A binder for this site on the DUF1488 domain-containing protein from Hyphomicrobiales faces a mixed chemical problem. Aromatic and aliphatic side chains lie among charged ones, across helices, strands and loops. Covering the nonpolar groups releases water, but each polar group buried alongside them needs a new partner.

The target sequence is: MIIECFDGGIVRLTEPFDFRNFKLALHADANSETQGWKGITLLDDRDALVSIDLVPTLAGRPDDASWDRRYAEMVAKARQHGWIDAERQAIRAHIERAR

The starting binder is a nanobody: EVQLVESGGGLVQAGGSLRLSCAASGFTVSDYNMGWYRQAPGKQRVVVASIFSGGSTYYANSVKGRFTISRDNAKNTVYLQMNSLKPEDTAVYYCARLHPNSPIDVESWGQGTQVTVSS

All structures and outcomes here are computed, so statements about binding describe modelled interfaces that no experiment has tested. Residues are numbered sequentially along each chain. Each variant is compared with the parent sequence, the best design so far.

Ser53Thr changes a CDR2 residue that only grazes target Arg46. The edit is expected to enhance affinity and is carried forward. Threonine rests against Arg46 and hydrogen-bonds to target Asp47 and His94, perhaps because its branched side chain holds the hydroxyl in a useful orientation.

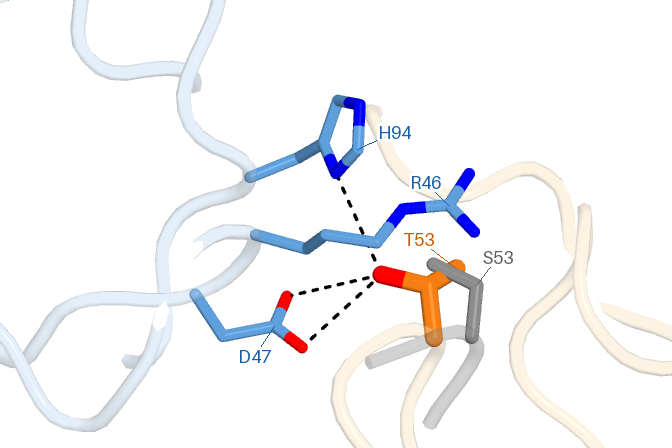
Ser53Thr is shown with the old side chain in gray, the new in orange, and target Arg46, Asp47 and His94 in blue. In every panel, a dashed line is a polar contact in that particular model; some don't hold up in repeat predictions, and the text doesn't count them.

In CDR1, Asn33Leu replaces a residue at the fringe of target Trp83. Predicted affinity is essentially unchanged, and the parent sequence stays. Leucine lies against Trp83, and binder Leu98 reaches target His81, but the added contact brings no evident benefit.

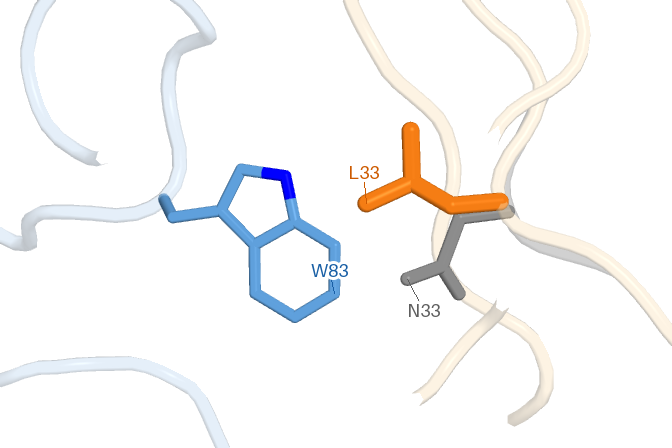
Asn33Leu is shown beside target Trp83.

Gly54Arg/Pro100Ile alters a CDR2 glycine whose backbone bonds to target Asp47 and a CDR3 proline resting on target His94. Together they are expected to reduce affinity sharply. Ile100 still meets His94, and Arg54 contacts target Asp44 and pairs with Asp45. However, binder Thr53 loses its side-chain hydrogen bonds, and binder Thr57 its backbone bond to target Arg92. Replacing either glycine or proline could reshape a loop, so neither edit can be singled out.

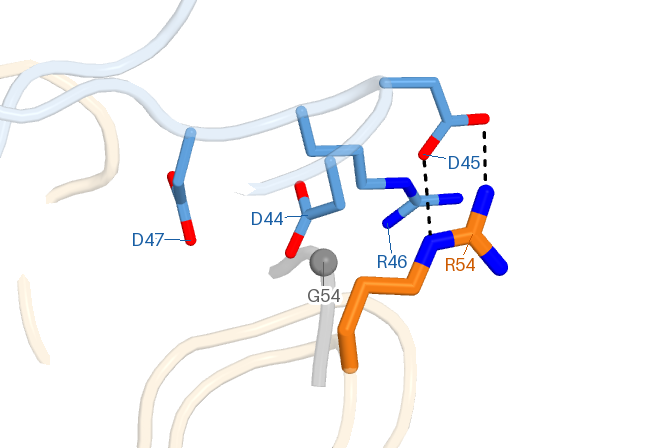
Gly54Arg is shown with target Asp44, Asp45, Arg46 and Asp47.

Phe52Leu removes a CDR2 ring that lies against target Trp83 and Arg92. A large reduction in affinity is expected, and the binder cannot be placed reliably. Leucine probably lacks the broad, flat face that suits tryptophan and arginine.

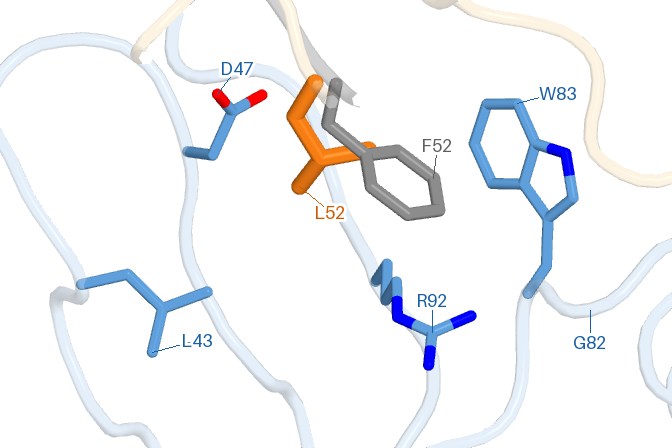
Phe52Leu is shown with target Leu43, Asp47, Gly82, Trp83 and Arg92.

Val106Asn puts an amide at a CDR3 position that scarcely reaches target His81. This variant is expected to reduce affinity. Asparagine hydrogen-bonds to His81 while the backbone of binder Ile104 stops doing so, apparently a poor exchange.

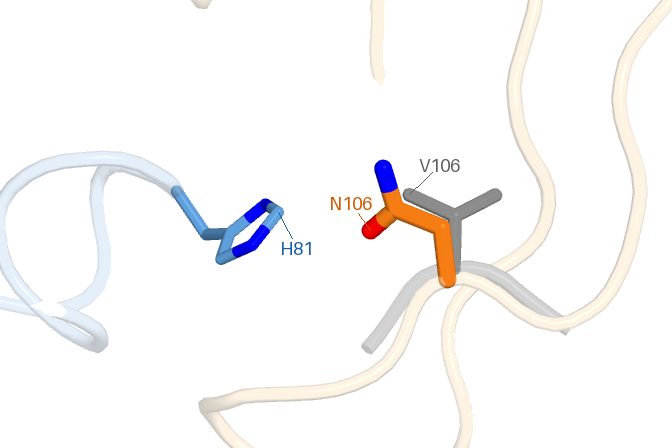
Val106Asn is shown beside target His81.

Ile104Val shortens a CDR3 residue that contacts target Arg20 and Lys77 and bonds through its backbone to His81. Enhanced affinity is expected, and the edit joins the parent sequence. Valine makes the same contacts, so they do not explain the gain.

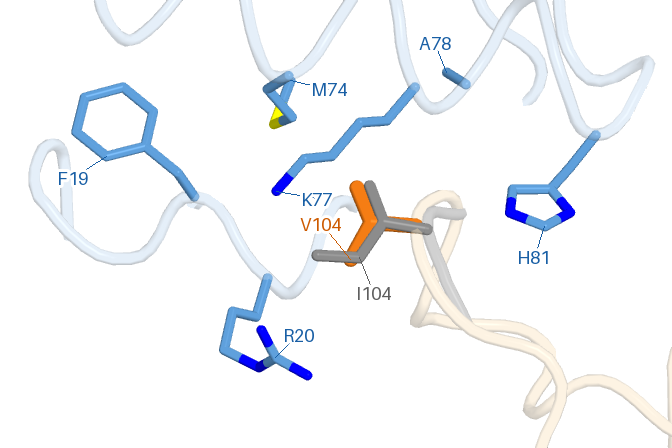
Ile104Val is shown among target residues including Arg20, Lys77 and His81.

Asn101Asp adds a charge in CDR3, where asparagine touches target Lys23 and pairs backbone to backbone with Phe22. Affinity is expected to hold about level, so asparagine stays. Aspartate preserves these contacts and adds a salt bridge to Lys23, whose value may be cancelled by the cost of stripping water from the charges.

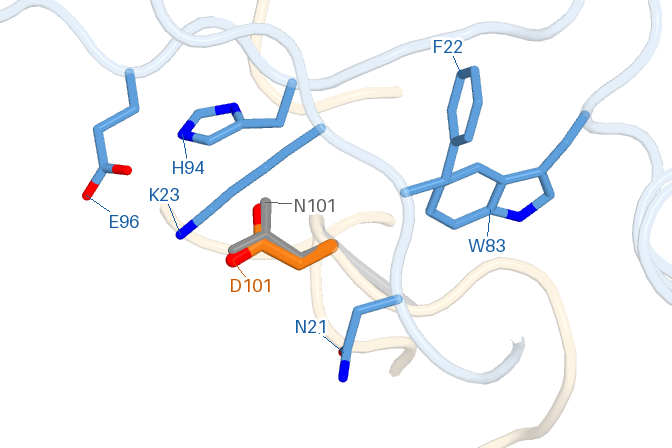
Asn101Asp is shown with target neighbours including Phe22, Lys23 and Glu96.

Phe52His/Pro103Asp changes both the ring against target Trp83 and Arg92 and the CDR3 proline nestled among target Asn21, Phe22, Ala78 and Trp83. The pair is expected to reduce affinity greatly. No dependable binding geometry emerges. Polar groups plausibly suit this largely nonpolar patch badly, though the edits' separate effects are unknown.

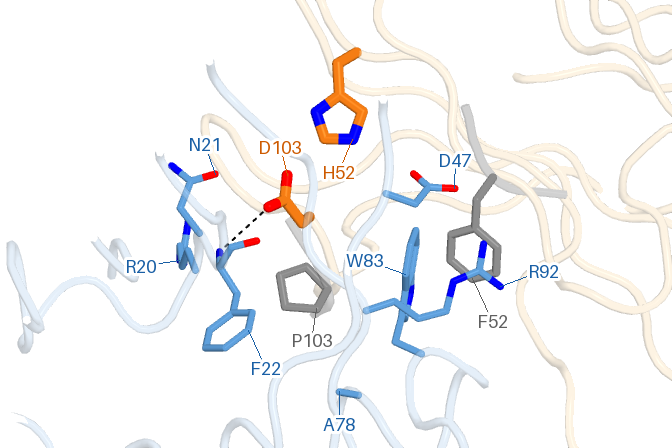
Phe52His/Pro103Asp is shown with target residues including Phe22, Ala78, Trp83 and Arg92.

Asn101Tyr returns to the asparagine beside target Phe22 and Lys23. The expected result is reduced affinity. Tyrosine keeps the backbone pairing, touches target Asn21, Lys23 and His94, and hydrogen-bonds to Glu96. These contacts do not account for the loss, although a bulky ring may sit awkwardly in such polar surroundings.

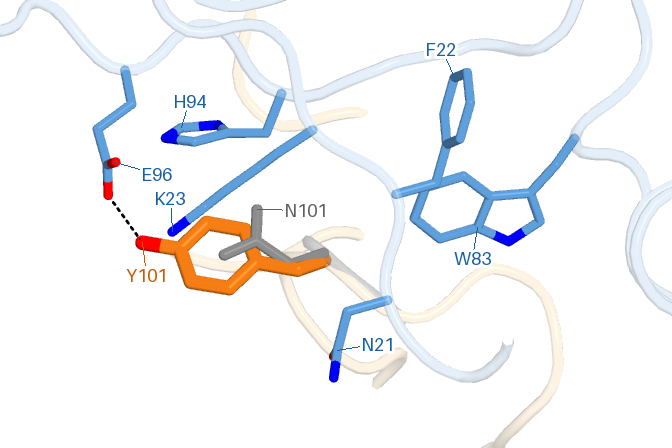
Asn101Tyr is shown with target residues including Asn21, Lys23, His94 and Glu96.

Val106Tyr swaps the valine at the edge of target His81 for an aromatic residue. Affinity is expected to fall steeply. Tyrosine leans on His81 and hydrogen-bonds to it, but binder Val104 loses its backbone bond there, and binder Thr53 leaves target Arg46. As with asparagine, engaging His81 from this position seems to disturb the neighbouring loop backbone.

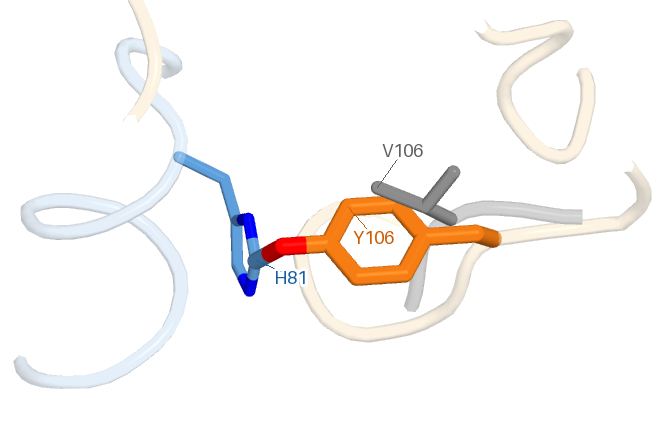
Val106Tyr is shown beside target His81.

His99Tyr enlarges a CDR3 residue in marginal contact with target Trp83. It is expected to reduce affinity. Tyrosine remains just as peripheral, while binder Thr53 loses its contact with target Arg46 and its side-chain bonds to Asp47 and His94. The effect is probably indirect, through a shift in how the loops sit.

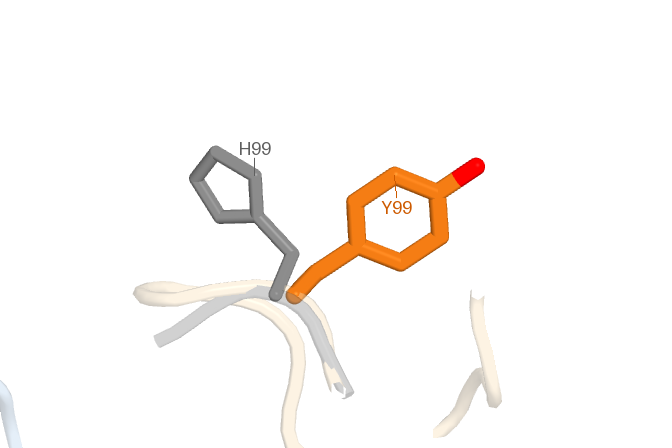
His99Tyr is shown with no target residue near enough to draw.

Ser102Phe replaces a CDR3 hydroxyl that bonds to the backbone of target Arg20. Strongly reduced affinity is predicted. The ring contacts target Arg20, Phe22, Met74 and Ala78, but the hydrogen bond is gone, and binder Thr53 suffers the same losses as with His99Tyr. Accommodating the ring may tilt the binder.

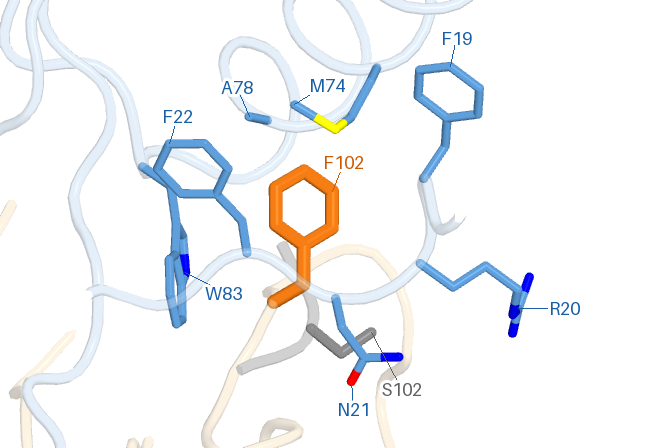
Ser102Phe is shown among target residues including Arg20, Phe22, Met74 and Ala78.

Thr53Ser restores the original residue where threonine engages target Arg46, Asp47 and His94. In this background, the reversal is expected to reduce affinity substantially. Serine keeps only the Arg46 contact, binder Gly54 loses its backbone bond to Asp47, and binder Pro100 parts from His94. This suggests that threonine's methyl group helps organize the surrounding interface.

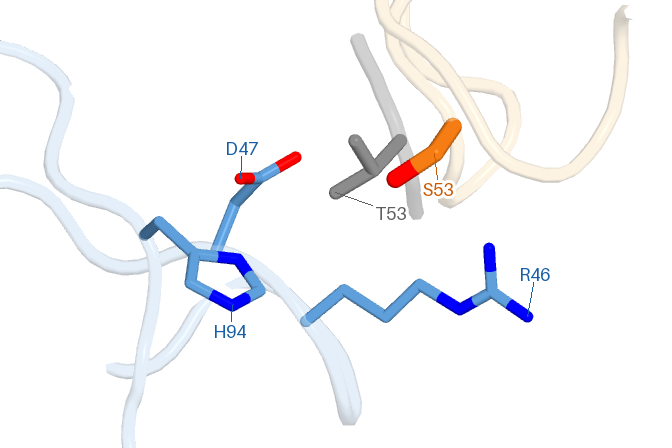
Thr53Ser is shown with target Arg46, Asp47 and His94.

Asn33Pro/His99Asn changes CDR1 and CDR3 residues that both skim target Trp83. The combination is expected to enhance affinity and becomes the parent sequence. Both new residues remain peripheral, binder Ser30 loses its backbone bond to target Arg46, and binder Thr53 loses its side-chain hydrogen bonds, which therefore appear dispensable here. The contacts leave the gain unexplained. Loop conformation may matter, but neither edit can take the credit alone.

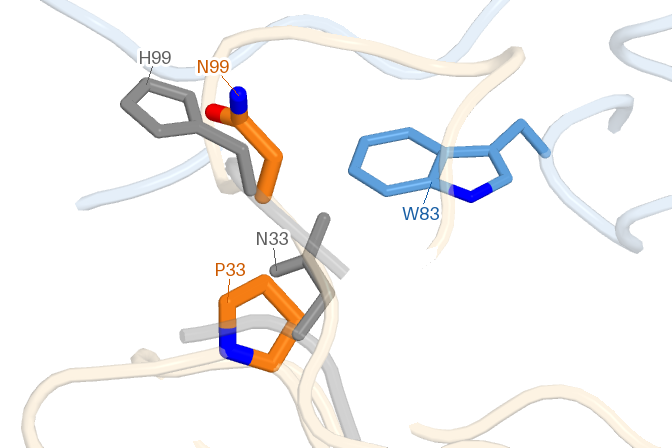
Asn33Pro/His99Asn is shown with target Trp83.

Phe52Met substitutes a flexible chain for the ring against target Trp83 and Arg92. A reduction in affinity is expected. Methionine retains both partners and reaches target Asp47, while binder Gly54 and Thr57 gain backbone bonds to Asp47 and Arg92, respectively. As with leucine, hydrophobicity alone seems unable to replace a rigid phenyl ring.

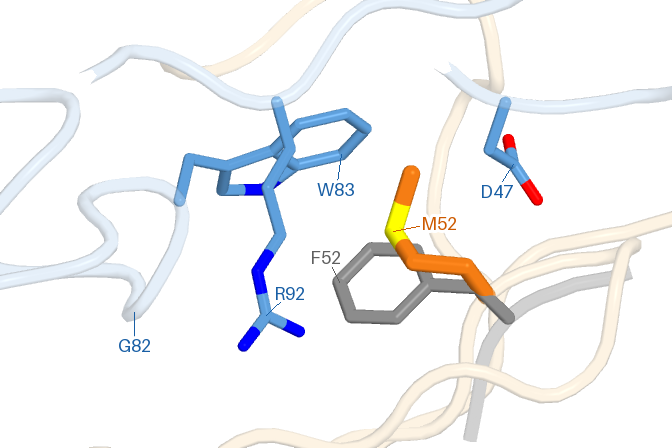
Phe52Met is shown with target Asp47, Gly82, Trp83 and Arg92.

Pro103Leu/Val104Phe enlarges the proline against target Phe22, Ala78 and Trp83 and the valine against target Arg20 and Lys77. This variant is expected to reduce affinity. Leucine additionally reaches target Met74, phenylalanine reaches target His81, and new backbone bonds form, but binder framework residue Tyr37 loses its hydrogen bond to His81. Extra bulk from either edit may unsettle the fit.

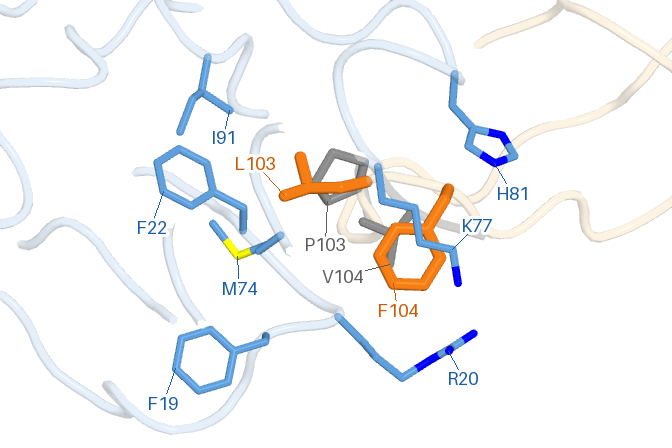
Pro103Leu/Val104Phe is shown with target residues including Arg20, Phe22, Met74, Lys77 and His81.

The best design overall carries Asn33Pro/Ser53Thr/His99Asn/Ile104Val and is expected to enhance affinity greatly over the start, with a confidently modelled interface. Its sequence is: EVQLVESGGGLVQAGGSLRLSCAASGFTVSDYPMGWYRQAPGKQRVVVASIFTGGSTYYANSVKGRFTISRDNAKNTVYLQMNSLKPEDTAVYYCARLNPNSPVDVESWGQGTQVTVSS

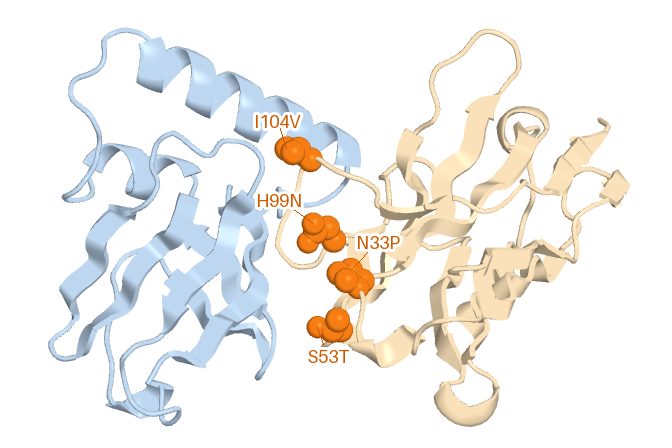
The final complex is shown with the target in pale blue, the binder in pale orange, and side chains that differ from the start as orange spheres.

The predictions favor a binder that surrounds target Trp83 with nonpolar side chains: a phenyl ring at 52, leucine at 98 and a compact proline at 103. In CDR3, Pro100 rests on target His94, Asn101 pairs with the backbone of target Phe22, and a small hydroxyl at 102, valine at 104 and a carboxylate at 105 all engage target Arg20. Framework Tyr37 and Val47 hold target His81, while CDR2 Ser56 and Tyr58 meet target Arg92 and Gly82. Threonine is preferred to serine at binder position 53, although it is not among the main final contacts, and Pro33 and Asn99 are supported only as a pair.

The predictions disfavor replacing binder Phe52, placing large aromatics at 99, 101, 102 or 106, enlarging 103 and 104 together, and reaching for target His81 from 106. At this site, added contacts often bring no expected gain in affinity, and compact side chains that preserve the fit of the loops tend to fare better.